# Designing a minibinder for an Asanoa YbaB/EbfC protein

The target is a YbaB/EbfC family nucleoid-associated protein from Asanoa.

Target sequence: MTVPDPFALAEAVRGLAADPTALQDHLGTVVSGVAAESFTGSALSGGVVATVDGLGALRGIEITETARRRTDNLTLGDAITEAVAAAERTARTTLVSRAAAVALNHRYGAVLTEEQLRRFIPE

Starting binder: DDDDDAEDLAAYLALAMLFLNLFAHEMREQGFSEEEVEEFEKELSNDPDFKRFLIQFYIVYRRERRRRRQ

Folding the sequences together gives this model.
């Protein structure tokens, strides 16, 4: 399988949903794995970088010295919010993409490489 | 626990929307029209098996979140 067919994906989702134990086990593996990963988002052209885990829990915020010195507090606060939202969006997109990949693998027996899985994630 | 319920509902809706967006994105990449994408999203949103998949995804997500809050 070179490109996910949305109709094949829908069939894979239906098939996995018909097996409640497999559904829970496979999704549990995906969620647990992504929960252990870190995802970043940025604002102010890299002056603010937020890091979250795969479930959206904030791990850290880094602010460059230049951004700290040259940015007023209101703008900096907005940038932090933007960076965190971007990191959370990446984490959620990753969860969804991997859940889709697991359903395809379950239905069709295809093993997607880590590179193929990244095709489901926006840059 | 009302705050937890509201946060959980928001997380579920965000996951559901992103999953539907994944389907829409793939359809657009393959050249389907916006009308075809909208019809597919509507059909999928009403599909009992898709709903079951999303509910289970949310349950597992919530369970893992609770585990990691310790």
């Amino acid at each position: 399988m070179t490109v996910p067919d949305p109709f094949a994906l829908a069939e894979a989702v239906r098939g996995l949903a018909a097996d409640p134990t497999a559904l829970q086990d496979h999704l549990g593996t995906v969620v647990s794995g992504v929960a252990a990963e870190s995802f970043t988002g940025s604002a102010l052209s890299g002056g603010v970088v937020a890091t979250v885990d795969g479930l959206g829990a904030l791990r850290g915020i880094e602010i460059t010295e230049t951004a700290r010195r040259r940015t007023d507090n209101l703008t900096l606060g907005d940038a932090i919010t933007e960076a965190v939202a971007a990191a959370e969006r990446t984490a959620r997109t990753t969860l969804v993409s991997r859940a889709a990949a697991v359903a395809l693998n379950h239905r069709y027996g295809a093993v997607l490489t880590e590179e193929q899985l990244r095709r489901f994630i926006p840059e | 626990d009302d705050d937890d319920d509201a946060e959980d509902l928001a997380a579920y809706l965000a996951l559901a929307m992103l999953f539907l967006n994944l389907f829409a994105h793939e359809m657009r990449e393959q050249g389907f029209s916006e009308e075809e994408v909208e019809e597919f999203e509507k059909e999928l949103s009403n599909d009992p098996d898709f709903k079951r998949f999303l509910i289970q995804f949310y349950i597992v997500y919530r369970r893992e979140r609770r585990r990691r809050r310790q």

All structures and binding effects here are computed estimates that only experiments could confirm.

## Contacts along binder helices 1 and 3

Round 1. Does the binder with Q56D retain less affinity than the starting design?

Prediction: Yes, far less. Q56, in helix 3, rests against target L23 and L27, whereas the variant has no reliable pose. A short, charged side chain probably suits these leucines poorly. The starting design remains the running best.

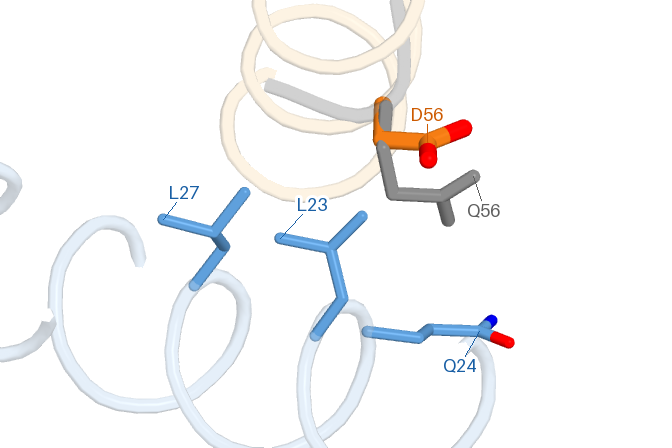
Q56D laid onto the earlier pose near target L23, Q24 and L27, with the old side chain gray, the new orange and target residues blue. Here and below, any dashes link polar atoms that lie close in one sampled model; a bond that most other predictions lack is treated as absent in the text.

Round 2. What does L18H do to affinity?

Prediction: Leaves it about unchanged. In helix 1, histidine touches target R92 and V96 just as leucine does, suggesting that this spot tolerates some polarity in the starting pose. L18 stays.

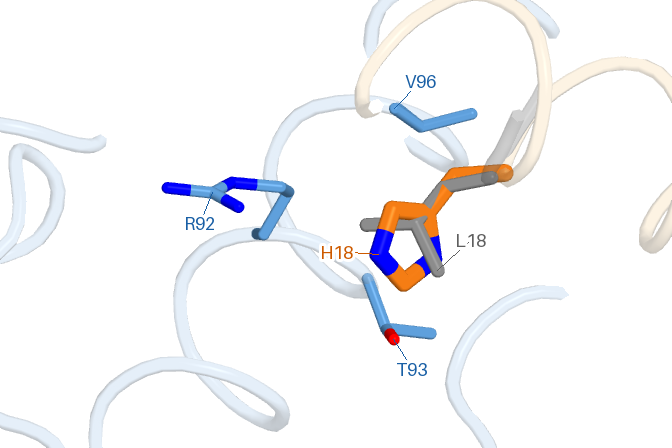
L18H beside target R92, T93 and V96.

Round 3. What verdict would you give D49V?

Prediction: Unfavourable; binding goes down. D49, in helix 3, lies against target R14, and with valine the complex cannot be placed confidently. Losing a negative charge beside that arginine may be the cause. D49 stays.

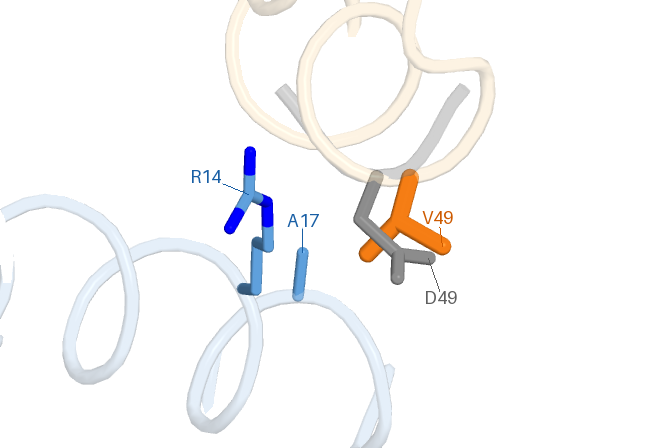
D49V beside target R14 and A17.

Round 4. Is L22P with R68K a help, a hindrance, or neither?

Prediction: A hindrance. Binder L22 contacts target L9 and F120, while binder R68 forms a salt bridge with target D53 and a hydrogen bond to the backbone of target A35. No dependable pose emerges for the variant. Proline could disrupt helix 1 and lysine could weaken the polar contacts, but the effects cannot be separated. Both edits are dropped.

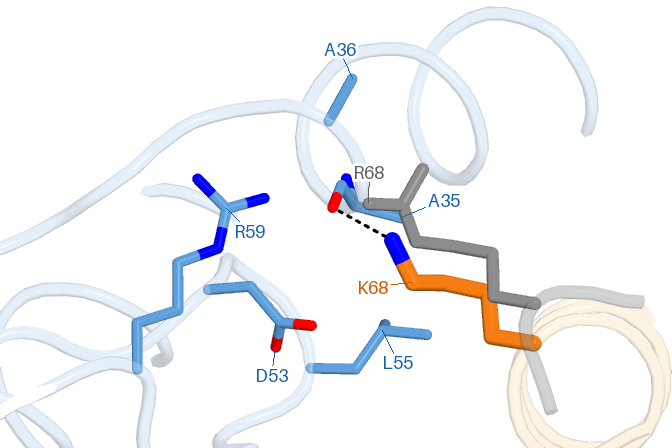
R68K beside target A35, A36, D53, L55 and R59.

## From target P6 to target L55

Round 5. Could you say whether E26T is favourable for binding?

Prediction: Yes, favourable. Both side chains reach target P6 from helix 1, and the smaller, uncharged threonine may sit more comfortably against its ring. Binder H25 also gains target P122, while binder R68 loses its backbone hydrogen bond and its closeness to the like-charged target R59. E26T joins the running best.

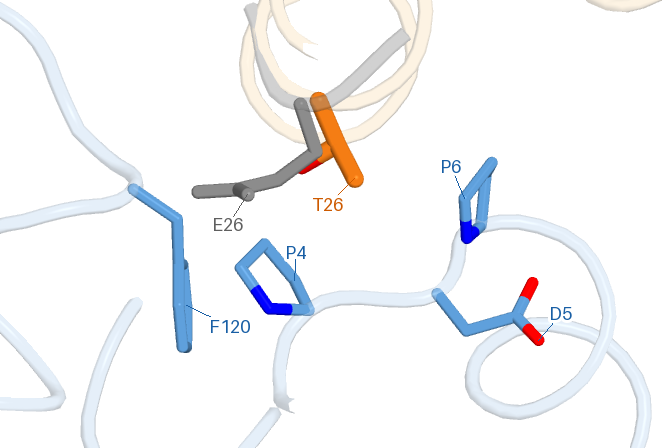
E26T beside target P4, D5, P6 and F120.

Round 6. Does the Y61H variant retain less affinity than the running best?

Prediction: No, it holds far more. Y61, in helix 3, touches target L55 and L95; histidine keeps only L55. Helix 1 contacts also shift: binder A10 and A14 meet target R92, A14 meets target V96, and binder L18, F19 and L22 give up contacts on that stretch. The smaller ring may let the binder settle differently. Y61H is carried forward.

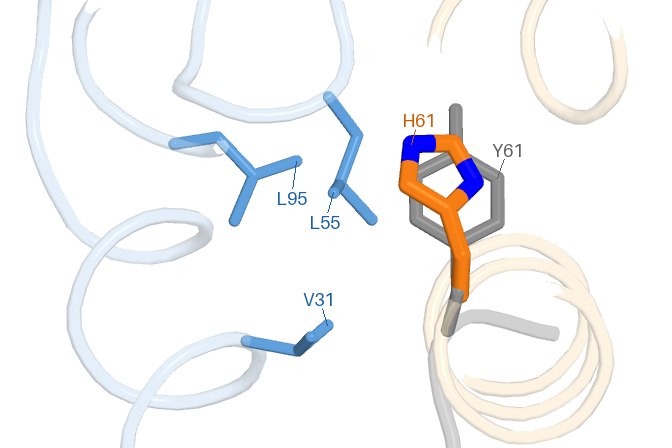
Y61H beside target V31, L55 and L95.

Round 7. What does Q30R with V60I do to affinity?

Prediction: Raises it. In helix 1, Q30 only grazes target P4, D5 and P6, whereas arginine lies against the acidic D5. In helix 3, isoleucine keeps valine's contacts with target L27 and V31 and adds Q24. Charge matching and fuller packing could each contribute, so neither edit takes sole credit. Both are carried forward.

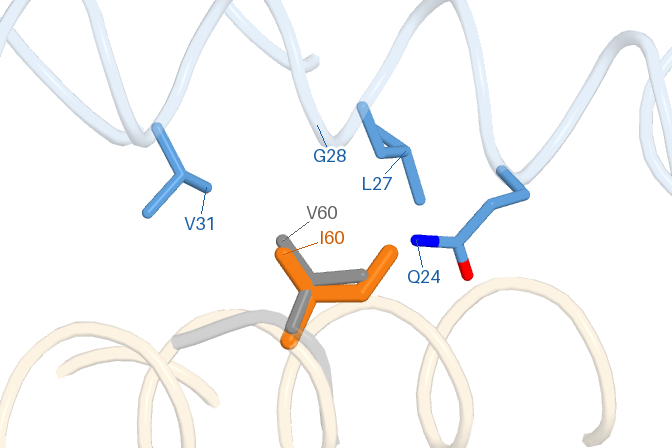
V60I beside target Q24, L27, G28 and V31.

Round 8. What verdict would you give F57L with R63D?

Prediction: Unfavourable; binding goes down. F57, in helix 3, fills a hydrophobic patch of target L27, V31, L95 and A99, but leucine reaches only L27 and L95. Binder R63 brushes target Q24, while aspartate makes no lasting contact. Thinner packing is a plausible cause, though this pair cannot establish it. Neither edit is kept.

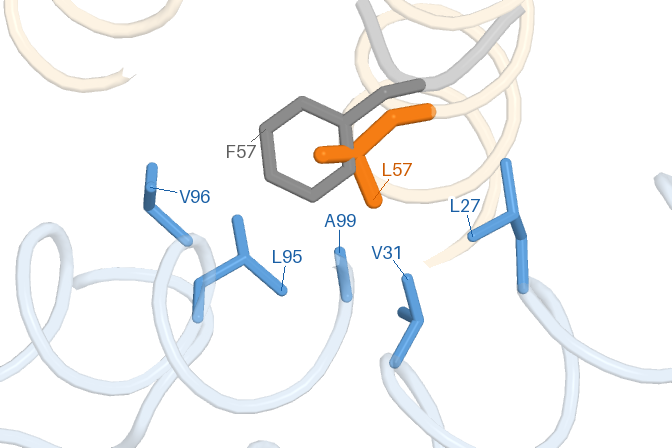
F57L beside target L27, V31, L95, V96 and A99.

Round 9. Is F57W a help, a hindrance, or neither?

Prediction: A hindrance. Tryptophan retains target V31, L95 and A99 but loses L27. With both a smaller and a larger replacement giving up contacts, the patch appears to fit phenylalanine's shape. F57 stays.

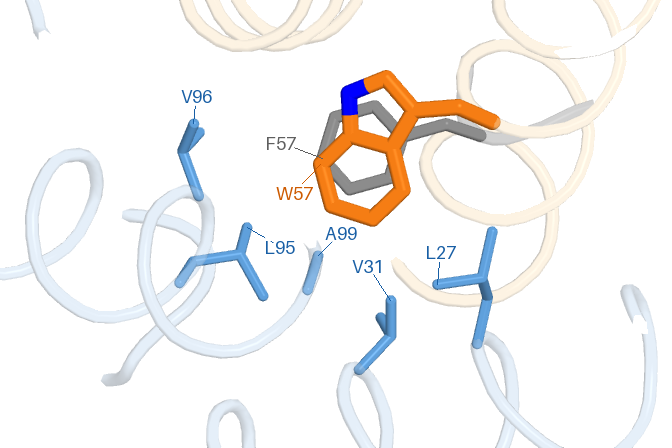
F57W beside target L27, V31, L95, V96 and A99.

## Around target R92, P6 and V31

Round 10. Could you say whether A14S with L44I is favourable?

Prediction: Neutral, neither favourable nor harmful. Serine in helix 1 preserves alanine's contacts with target R92 and V96, probably because it is similarly small. In helix 2, isoleucine reaches target R14 where leucine has no steady partner, but binder L22 loses target L117. Neither edit is kept.

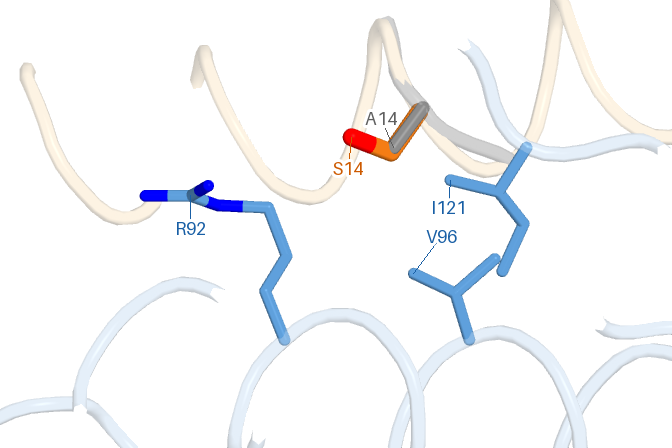
A14S beside target R92, V96 and I121.

Round 11. Does the A11V variant retain less affinity than the running best?

Prediction: No, it retains about the same. A11, in helix 1, skims target R92 and V96. Valine meets R92 more fully, but binder A14 loses that contact, so the added bulk may simply trade one contact for another. A11 stays.

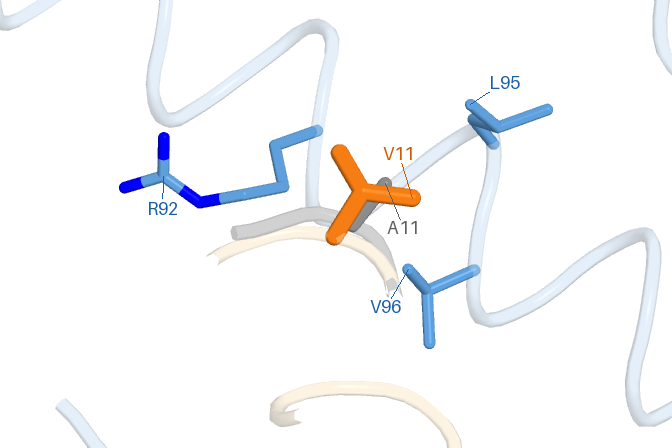
A11V beside target R92, L95 and V96.

Round 12. What does M27R do to affinity?

Prediction: Lowers it. Methionine in helix 1 sits against target P6, which arginine scarcely reaches. Binder F23 also loses target A10, and binder F32 loses target F7. A charge probably unsettles this nonpolar cluster, despite new contacts elsewhere. M27 stays.

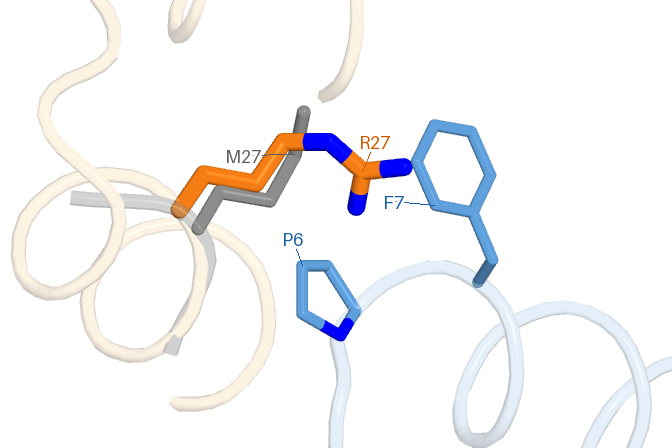
M27R beside target P6 and F7.

Round 13. What verdict would you give A10S?

Prediction: Neutral; binding is essentially flat. Alanine and serine both touch target R92 from helix 1, so a small hydroxyl seems acceptable beside the arginine. The binder keeps A10.

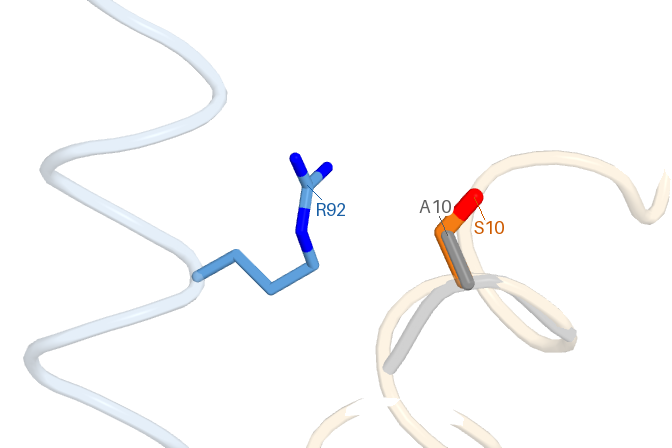
A10S beside target R92.

Round 14. Is F23Y with T26L a help, a hindrance, or neither?

Prediction: Neither, really. In helix 1, tyrosine keeps phenylalanine's contacts with target L9 and A10 but exchanges L104 for P6. Leucine, like threonine, touches target P6. Both positions may allow some variety, although opposing effects could cancel. Neither edit is kept.

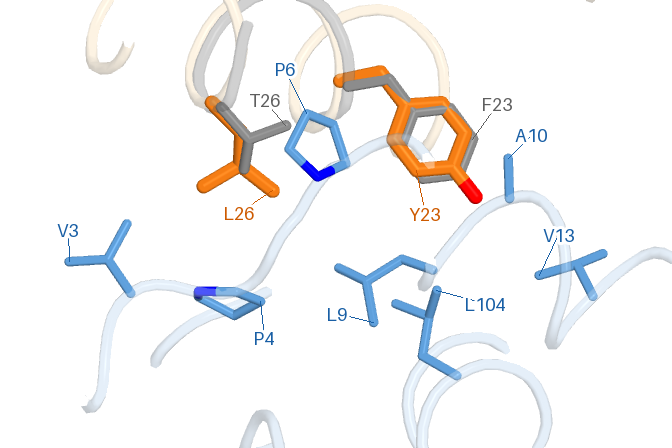
F23Y and T26L beside target V3, P4, P6, L9, A10, V13 and L104.

Round 15. Could you say whether E64Q is favourable?

Prediction: Neutral. E64, in helix 3, lies against target V31 and L55. Glutamine keeps V31, loses L55 and forms a hydrogen bond with target S32. The negative charge appears dispensable, and the new bond brings no net gain. E64 stays.

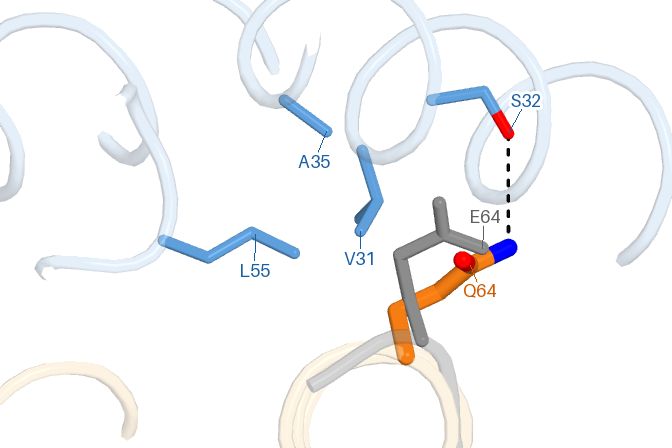
E64Q beside target V31, S32, A35 and L55.

## Target F120 and the patch around L95

Round 16. Does the H25N variant retain less affinity than the running best?

Prediction: Yes, far less. H25, in helix 1, rests against target F120. Asparagine keeps that contact and adds a hydrogen bond to the F120 backbone, so the local contacts do not explain the drop. Farther away, binder A10 loses target R92 and binder A14 loses target V96, while binder L18 and F19 take up those partners. Histidine may help hold the helix in a better position. H25 stays.

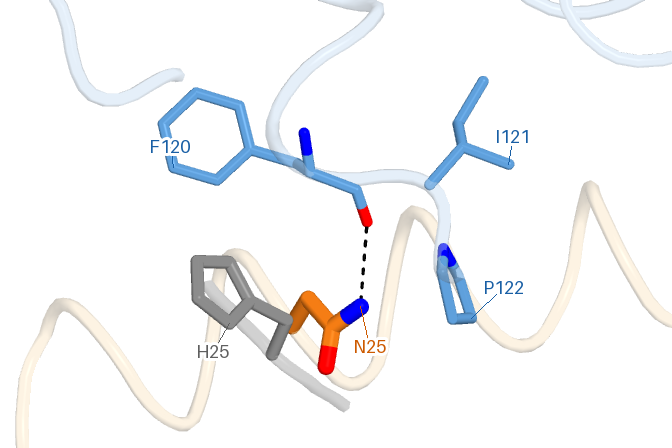
H25N near target F120, I121 and P122, with the old binder laid onto the new pose.

Round 17. What does E29A with F57L do to affinity?

Prediction: Lowers it. E29, in helix 1, has no steady partner, whereas alanine touches target V3. Leucine at binder position 57 again misses target V31 and A99, and helix 1 contacts shift much as in round 16. The new contact seems insufficient to compensate. Both edits are dropped.

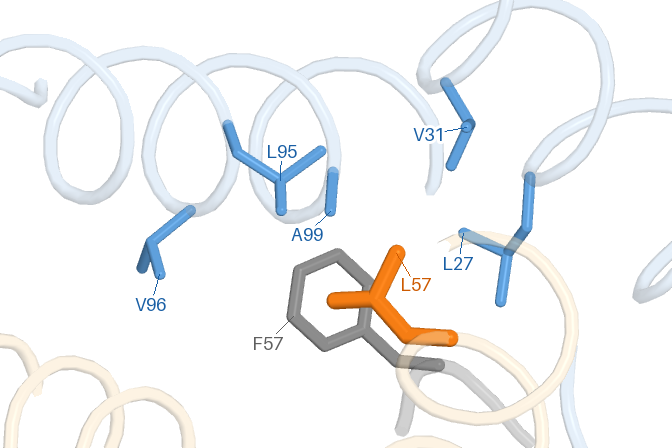
F57L beside target L27, V31, L95, V96 and A99.

Round 18. What verdict would you give F57L alone?

Prediction: Strongly unfavourable; binding falls sharply. Leucine loses target V31 and A99, and binder A10 and A14 again lose target R92 and V96, respectively. F57L is therefore enough to account for the declines in rounds 8 and 17, where the accompanying edits may have softened them. F57 stays.

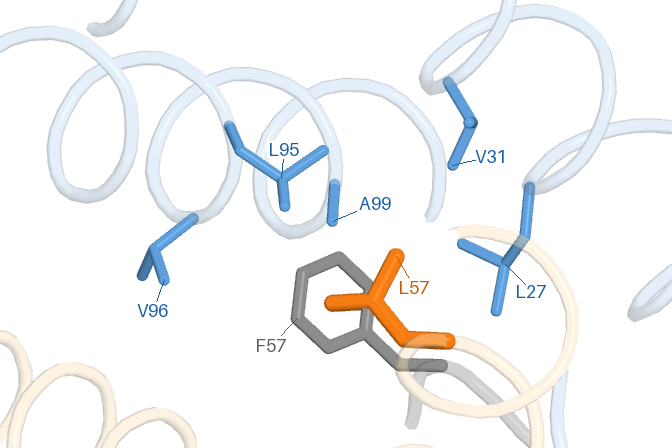
F57L beside target L27, V31, L95, V96 and A99.

Round 19. Is H25N with E29A a help, a hindrance, or neither?

Prediction: A hindrance. Asparagine again adds a backbone hydrogen bond to histidine's contact with target F120, and alanine touches target V3 and F120 where glutamate has no lasting contact. Helix 1 shows a similar shift. The decline is milder than with H25N alone, suggesting partial compensation by E29A, which is never tested by itself. Neither edit is kept.

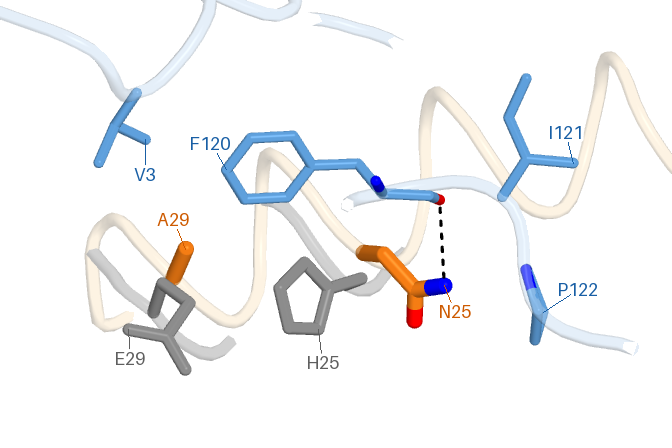
H25N and E29A near target V3, F120, I121 and P122, with the old binder laid onto the new pose.

## What this target wants from a binder

The overall best design comes from round 7 and carries E26T, Q30R, V60I and Y61H. It is predicted to bind far better than the start, with a confidently modelled interface.

Final binder: DDDDDAEDLAAYLALAMLFLNLFAHTMRERGFSEEEVEEFEKELSNDPDFKRFLIQFYIIHRRERRRRRQ

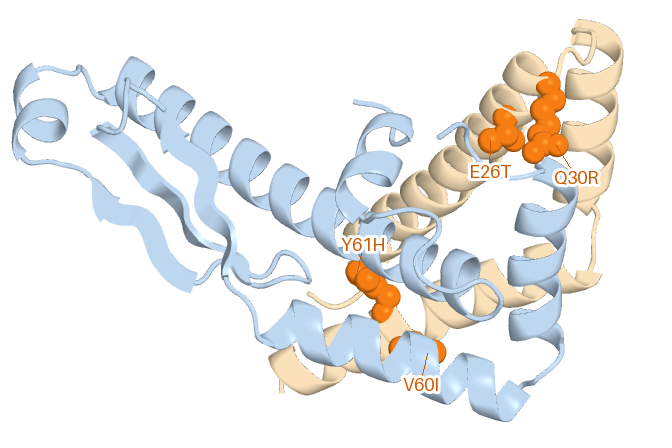
The final complex, with the target pale blue, the binder pale orange and side chains that differ from the start as orange spheres.

The predictions favour a largely hydrophobic face with closely matched side chains. On binder helix 3, they favour phenylalanine at 57 for target L27, V31, L95 and A99, histidine over tyrosine at 61 beside target L55, and glutamine over aspartate at 56. Isoleucine at 60 is favoured in combination with arginine at 30, which meets target D5.

On binder helix 1, nonpolar L18, F19, L22 and F23 cover the target's hydrophobic surface, and small residues at 10 and 14 fit beside target R92. The predictions favour histidine at 25 against target F120, with an uncharged residue at 26 and methionine at 27 against target P6. Binder D47 and D49 supply negative charge near target R14, and binder R68 pairs with target D53.

The predictions discourage charge at binder positions 27 and 56, valine at 49, leucine or tryptophan at 57, asparagine at 25, and L22P combined with R68K. An extra hydrogen bond alone is no assurance of better modelled binding.